The target is a Ferritin/DPS domain-containing protein from bacteria.

Target sequence: MTRTTELNKLVANLTVLYTKLHSFHWYVTGRSFYTLHEVFENYYNYTTESLDEVAERLLAIGGRPVSTLKGALEIATIKEATEKETTKEMVAAVFHDFELLINDLTHLMGVAEDEGDQGTSDLALGLKTQLEKNVWMLRSYLAD

Starting binder sequence: SFKYFTEEEKKEVLKKAKELGITEQELVNYSLMVALFLENGMDREKLFEQFKENLNLSDEQVKSLFEVADMMLEKFEEEEKKRKANQ

The predicted pose of the binder on its target:
Amino acid sequence: MTRTTELNKLVANLTVLYTKLHSFHWYVTGRSFYTLHEVFENYYNYTTESLDEVAERLLAIGGRPVSTLKGALEIATIKEATEKETTKEMVAAVFHDFELLINDLTHLMGVAEDEGDQGTSDLALGLKTQLEKNVWMLRSYLAD
Amino acid sequence: SFKYFTEEEKKEVLKKAKELGITEQELVNYSLMVALFLENGMDREKLFEQFKENLNLSDEQVKSLFEVADMMLEKFEEEEKKRKANQ
């Protein structure tokens, strides 16, 4: 896999996750409604900021980011929201999607290093580090 | 920024973030997670140590997260009272 292929996979996955987090933001219910409503909003804001950084890095190195919903769905490995998730299922889905992104970013770092692209590797490390903090918090929440 | 805070509270949170050496968004995000854990009945002392260790934060940094989380929880209670008053 090339760094351009891996960056575009991230663009696609972040595109799908952005919409998924909006679904969770709108439909979350229960005791922690206000808190989770804000958590999912903060996550989709971070997601769209990350999406822009990844897409612009892809352009900077001569690639072409996927920019349609159909195209993103064809590339993405993150699954769309079902609109039937319970609140606990929403949090679990986000946790697993963040783990998937961490794995993809780890792979991208390796590919970028092999191609001599420190800039892409540094970008991937920064995104990965933040997601690792989010994953620890979500894992702790899900474990009770 | 957190939409339920007054302009004065937003300034206070921004000042805390600056003193902590983190962005305002990071402070808000971590504090929301503290609020979530507190809503689920997690022990404050245990939670304090977990945030300190897992995020590599100082005592003062974690104390600020808890202060902002408590402010958030107060705002959420106010919003719930408004909804009940309108029903």

Nothing here has been assayed: every structure and every effect on binding is a model's prediction.

What does Leu36Gln, in the binder's second helix, do to the starting design?

Prediction: It ranks far worse. The binder's leucine lies against target Thr35, Leu36 and Tyr141. Glutamine adds a hydrogen bond to Thr35 but loses target Leu36, and binder Glu39 lets go of target Ser32. A polar amide probably suits this largely nonpolar patch poorly.

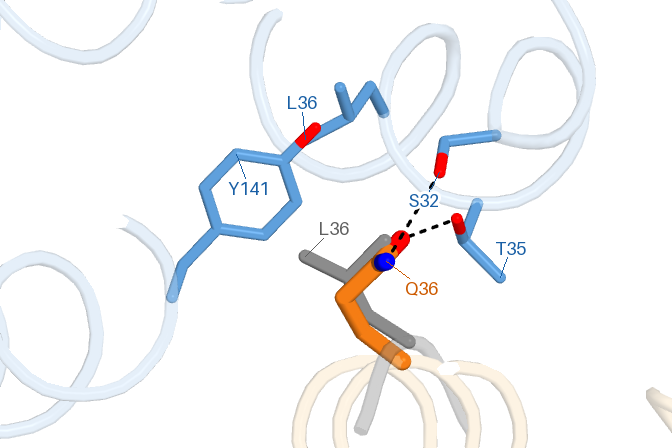
Leu36Gln beside target Ser32, Thr35, Leu36 and Tyr141, with the old side chain gray, the new one orange and target residues blue. The close-ups each come from a single predicted structure, whose polar contacts are dashed; some don't hold up in repeat predictions, and the text doesn't count them.

How do Phe37Val in the second helix and Phe76Met in the fourth fare together?

Prediction: The pair ranks far worse. Binder Phe37 covers target Met137, Ser140 and Tyr141, whereas valine reaches only Ser140. Methionine keeps target Tyr34 and Thr35 but loses Glu38. New contacts elsewhere apparently cannot make up for the missing rings, though neither replacement can be blamed alone.

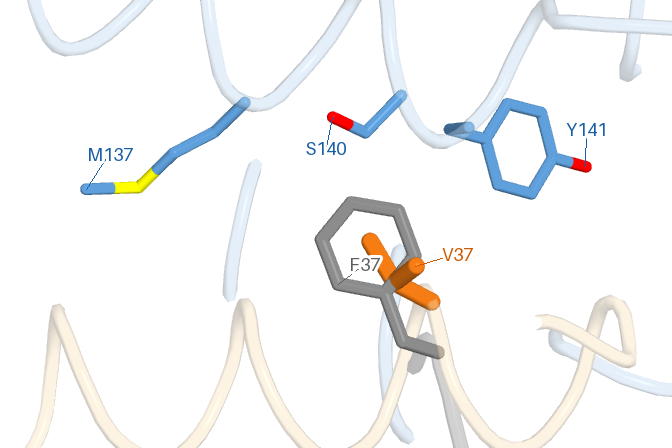
Phe37Val with target Met137, Ser140 and Tyr141.

What happens with Leu36Thr in the binder?

Prediction: This step ranks far worse than the start. Threonine still meets target Thr35 and Tyr141 but not Leu36, and the hydrogen bond from binder Glu39 to target Ser32 disappears. It seems too short and polar to stand in for leucine.

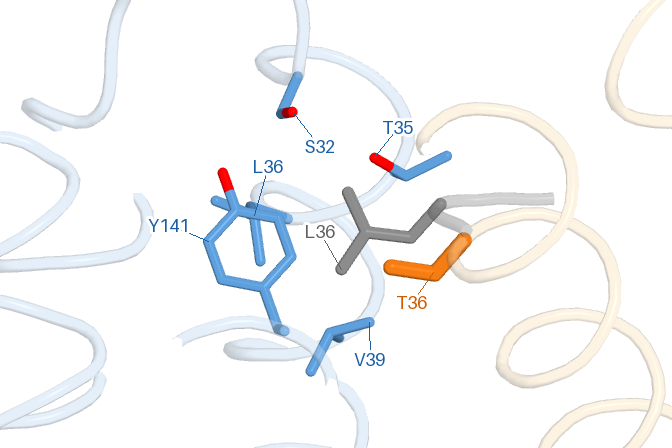
Leu36Thr among target Ser32, Thr35, Leu36, Val39 and Tyr141.

How does an aromatic replacement, Leu36Tyr, compare?

Prediction: Tyrosine also ranks far worse. It keeps leucine's partners and adds target Ser32, but binder Glu39 loses that serine and binder Phe76 loses target Glu38. The larger ring may disturb its neighbours, so the start remains the incumbent, the best design so far.

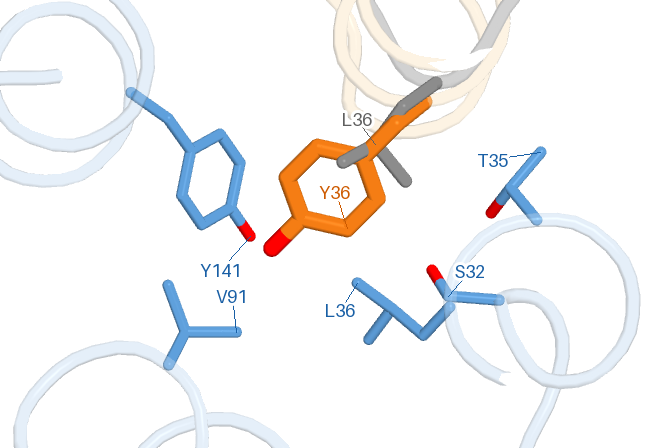
Leu36Tyr near target Ser32, Thr35, Leu36 and Tyr141.

What follows from Glu39Met, late in the binder's second helix?

Prediction: The design ranks far worse. Glutamate hydrogen-bonds to target Ser32 and Thr35, and methionine preserves only the backbone bond to target Arg31. Those hydroxyl groups probably need a polar partner such as a carboxylate.

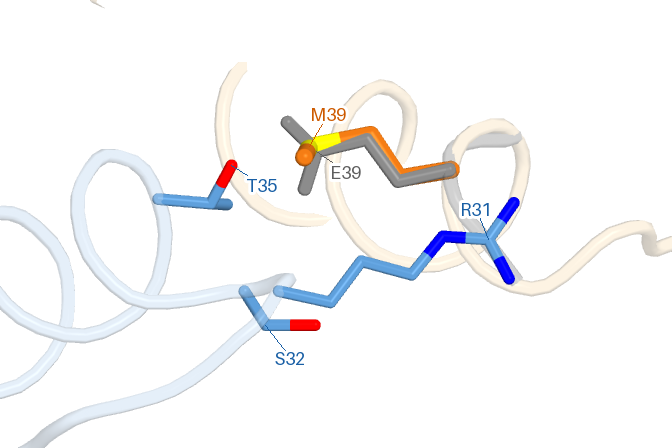
Glu39Met with target Arg31, Ser32 and Thr35.

What comes of pairing Met42Lys, in a binder loop, with Leu65Ile in the fourth helix?

Prediction: Together they rank better, giving a new incumbent. Neither original residue touches the target steadily, nor does the isoleucine, but lysine donates a hydrogen bond to the backbone of target Asp144. Binder Leu32 also gains target Val39, and binder Gln50 gains target Trp136, while some packing elsewhere fades. The lysine bond is a plausible cause, but is not tested separately.

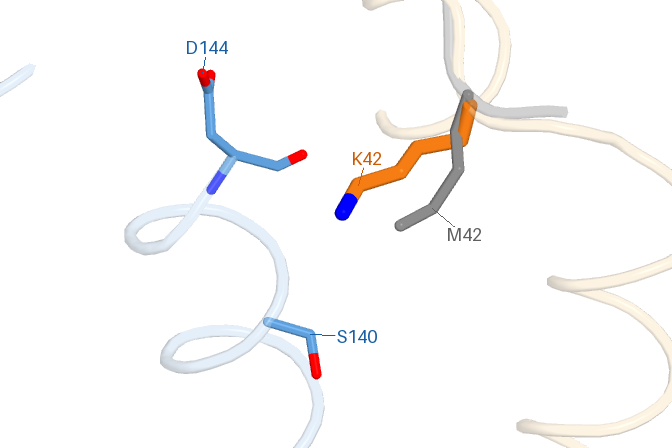
Met42Lys with target Ser140 and Asp144.

How does this incumbent respond to Glu39Leu?

Prediction: The result ranks far worse. Leucine makes a backbone bond to target Arg31 but, like methionine, cannot reproduce glutamate's hydrogen bonds to target Ser32 and Thr35. This strengthens the inference that the position needs polarity.

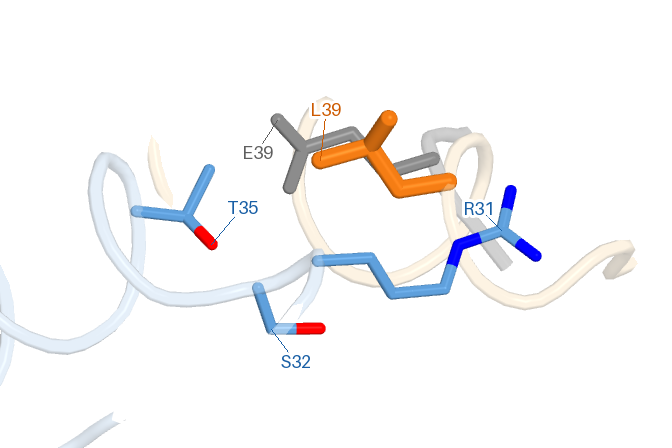
Glu39Leu beside target Arg31, Ser32 and Thr35.

What about the adjacent second-helix replacements Leu32Phe and Met33Ile?

Prediction: They rank far worse. Phenylalanine keeps target Glu38 and trades Val39 for Asn42, while isoleucine retains methionine's partners, target Val39 and Met137. Nearby, binder Asn29 loses its hydrogen bond to target Asn134, and binder Phe51 loses Met137. Altered shape may be responsible, through either replacement or both.

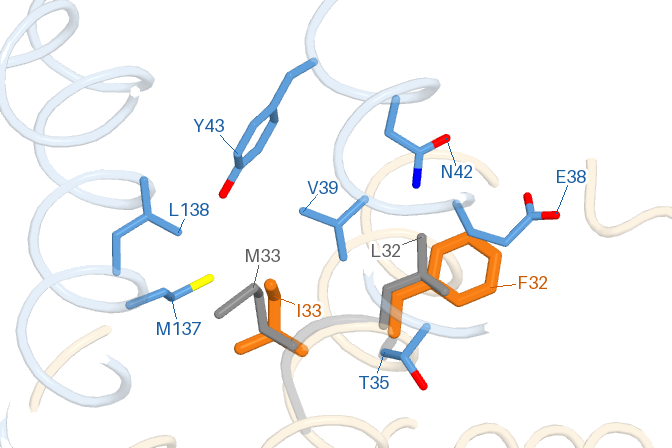
Leu32Phe and Met33Ile among target residues including Glu38, Val39, Asn42 and Met137.

Where do Glu26Asn and Ala35Asp, both in the second helix, leave the design?

Prediction: It ranks about the same, and the incumbent stays. Asparagine turns a glancing contact with target Gln130 into a hydrogen bond, while aspartate, like alanine, only brushes target Thr35. Packing lost elsewhere against target Thr35 and Glu38 may offset any gain.

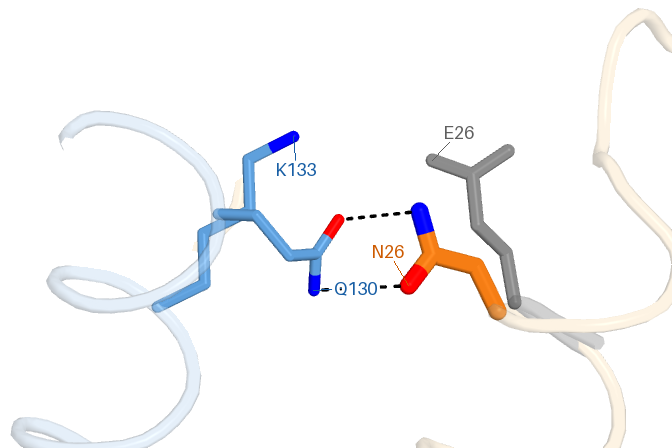
Glu26Asn with target Gln130 and Lys133.

What does reversing a charge in the first helix, Lys11Glu, do?

Prediction: The ranking is essentially unchanged, and the replacement is not kept. Neither side chain has a lasting contact with the target, which probably explains why the charge matters little.

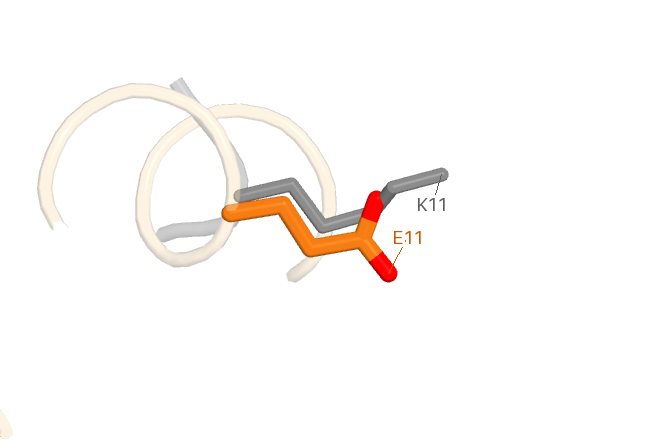
Lys11Glu, with no target residue close enough to draw.

How does Phe76Tyr, in the binder's fourth helix, fare?

Prediction: It ranks far better and becomes the incumbent. The ring still rests on target Tyr34, Thr35 and Glu38, and the residue now hydrogen-bonds to Glu38. Binder Val28 and Leu32 also settle against target Asn42, though binder Phe2 and Tyr4 leave Glu38. The likely advantage is a hydroxyl that pairs with the carboxylate while preserving the ring's packing.

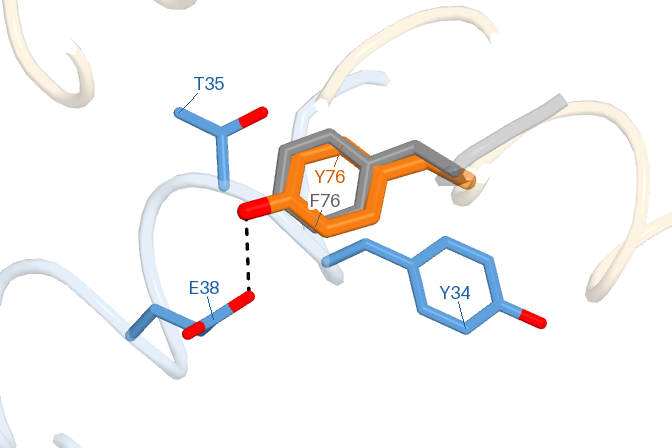
Phe76Tyr with target Tyr34, Thr35 and Glu38.

What if the same position then takes Tyr76Ile?

Prediction: Isoleucine ranks far worse. It touches only target Tyr34, giving up Thr35 and both the packing and the hydrogen bond with Glu38. A short, branched side chain apparently cannot span this surface.

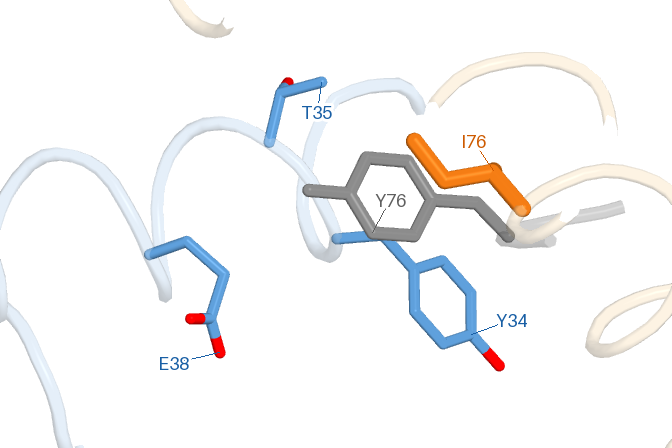
Tyr76Ile beside target Tyr34, Thr35 and Glu38.

What is the effect of Gln50Met with Leu55Phe in the third helix?

Prediction: This step ranks level with the incumbent and is set aside. Methionine meets target Trp136 as glutamine does, and phenylalanine adds target Met137 to leucine's partners, Lys133 and Trp136. However, binder Phe51 loses Trp136 and binder Met33 loses target Val39, suggesting that packing is merely redistributed.

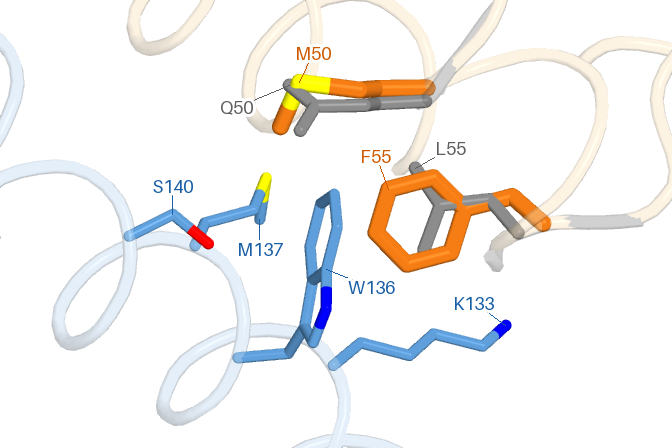
Gln50Met and Leu55Phe with target Lys133, Trp136, Met137 and Ser140.

And what does Gln50Thr do on its own?

Prediction: The rank hardly moves, so glutamine stays. Threonine also leans on target Trp136, which seems to accept varied side chains from this position.

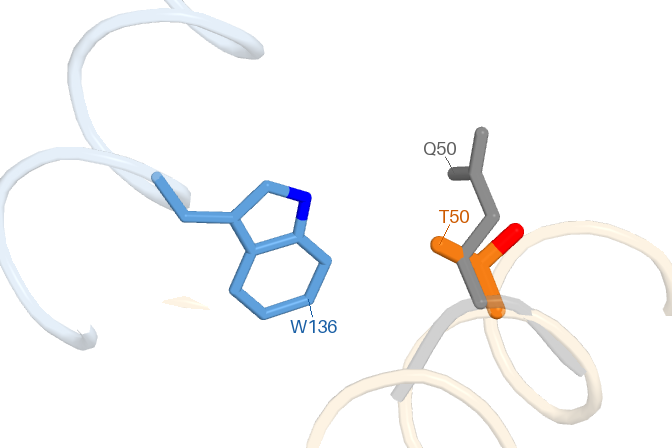
Gln50Thr beside target Trp136.

How do Glu26Tyr in the second helix and Glu79Lys in the fourth combine?

Prediction: The combination ranks far worse. Tyrosine gains packing and a hydrogen bond with target Gln130, and lysine keeps glutamate's contact with target Tyr34. Elsewhere, binder Lys3 gains a salt bridge to target Glu38, but target Asn42 loses its packing with binder Val28 and its hydrogen bond with binder Asn29. Those losses or the shift in charge may matter, but the contacts do not settle the cause.

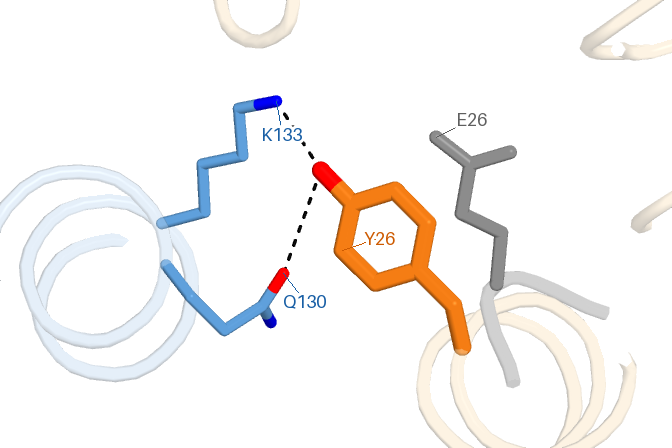
Glu26Tyr with target Gln130 and Lys133.

What does Asn54His bring to the third helix?

Prediction: It ranks much like the incumbent and is not carried forward. Histidine keeps asparagine's packing against target Trp136 and adds a hydrogen bond to it. That bond may do little more than replace one with water.

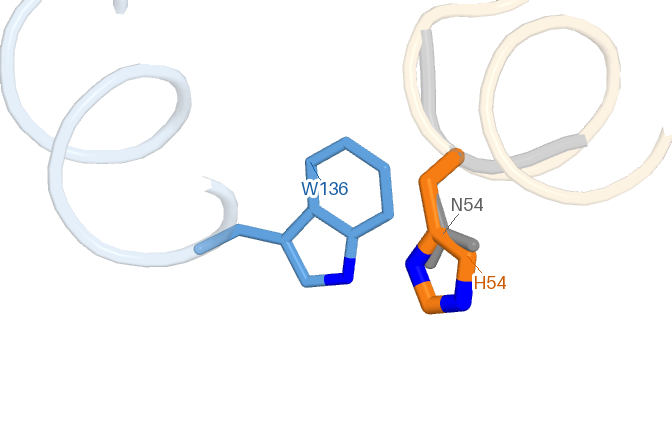
Asn54His beside target Trp136.

What happens when Val28Thr, in the second helix, accompanies Tyr76Phe?

Prediction: The design ranks far worse. Threonine only grazes target Asn42, where valine makes steady contact. Phenylalanine holds target Tyr34 and Thr35 but loses Glu38, and binder Glu80 loses its hydrogen bond to Tyr34. This fits the earlier evidence for the tyrosine hydroxyl, although threonine may share the cost.

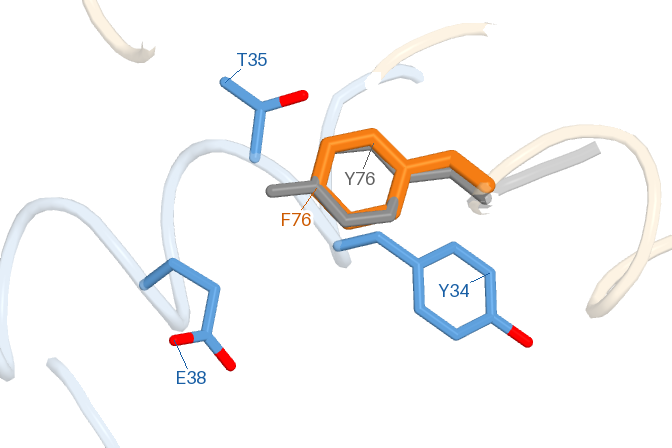
Tyr76Phe with target Tyr34, Thr35 and Glu38.

The best design overall carries Met42Lys, Leu65Ile and Phe76Tyr. It ranks far better than the start, and its interface is predicted with confidence.

Final binder sequence: SFKYFTEEEKKEVLKKAKELGITEQELVNYSLMVALFLENGKDREKLFEQFKENLNLSDEQVKSIFEVADMMLEKYEEEEKKRKANQ

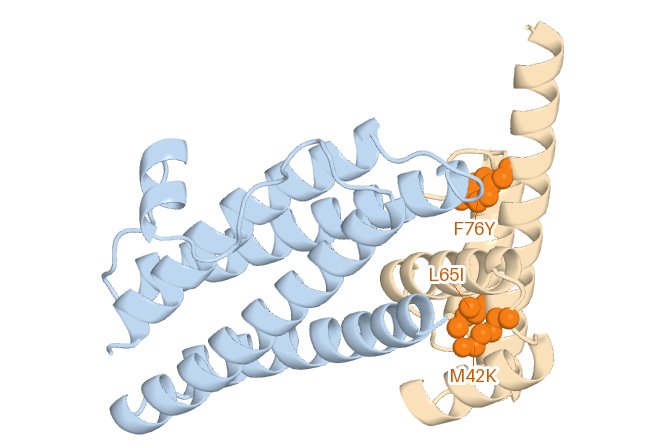
The final complex, with the target pale blue, the binder pale orange and side chains that differ from the start as orange spheres.

For this target, the predictions favor a closely fitted nonpolar centre flanked by specific hydrogen bonds. Binder position 36 does best as leucine, against target Thr35, Leu36 and Tyr141. Position 39 favors glutamate, bonding to target Ser32 and Thr35. Position 76 favors tyrosine, whose ring covers target Tyr34 and Thr35 while its hydroxyl can reach Glu38. Binder Leu32, Met33 and Phe37, which between them cover target Val39, Met137 and Tyr141, also look worth keeping, though they are only changed in paired replacements. Lys42 with Ile65 is favored as a pair, but the lysine's bond is not a steady feature of the final interface.

The predictions argue against polar or bulky side chains at binder position 36, nonpolar ones at 39, and loss of the ring or hydroxyl at 76. Binder positions 50, 54 and 55, around target Trp136, tolerate the replacements tried without benefit. An added hydrogen bond is no guarantee of stronger predicted binding, least of all when it comes at the expense of existing packing.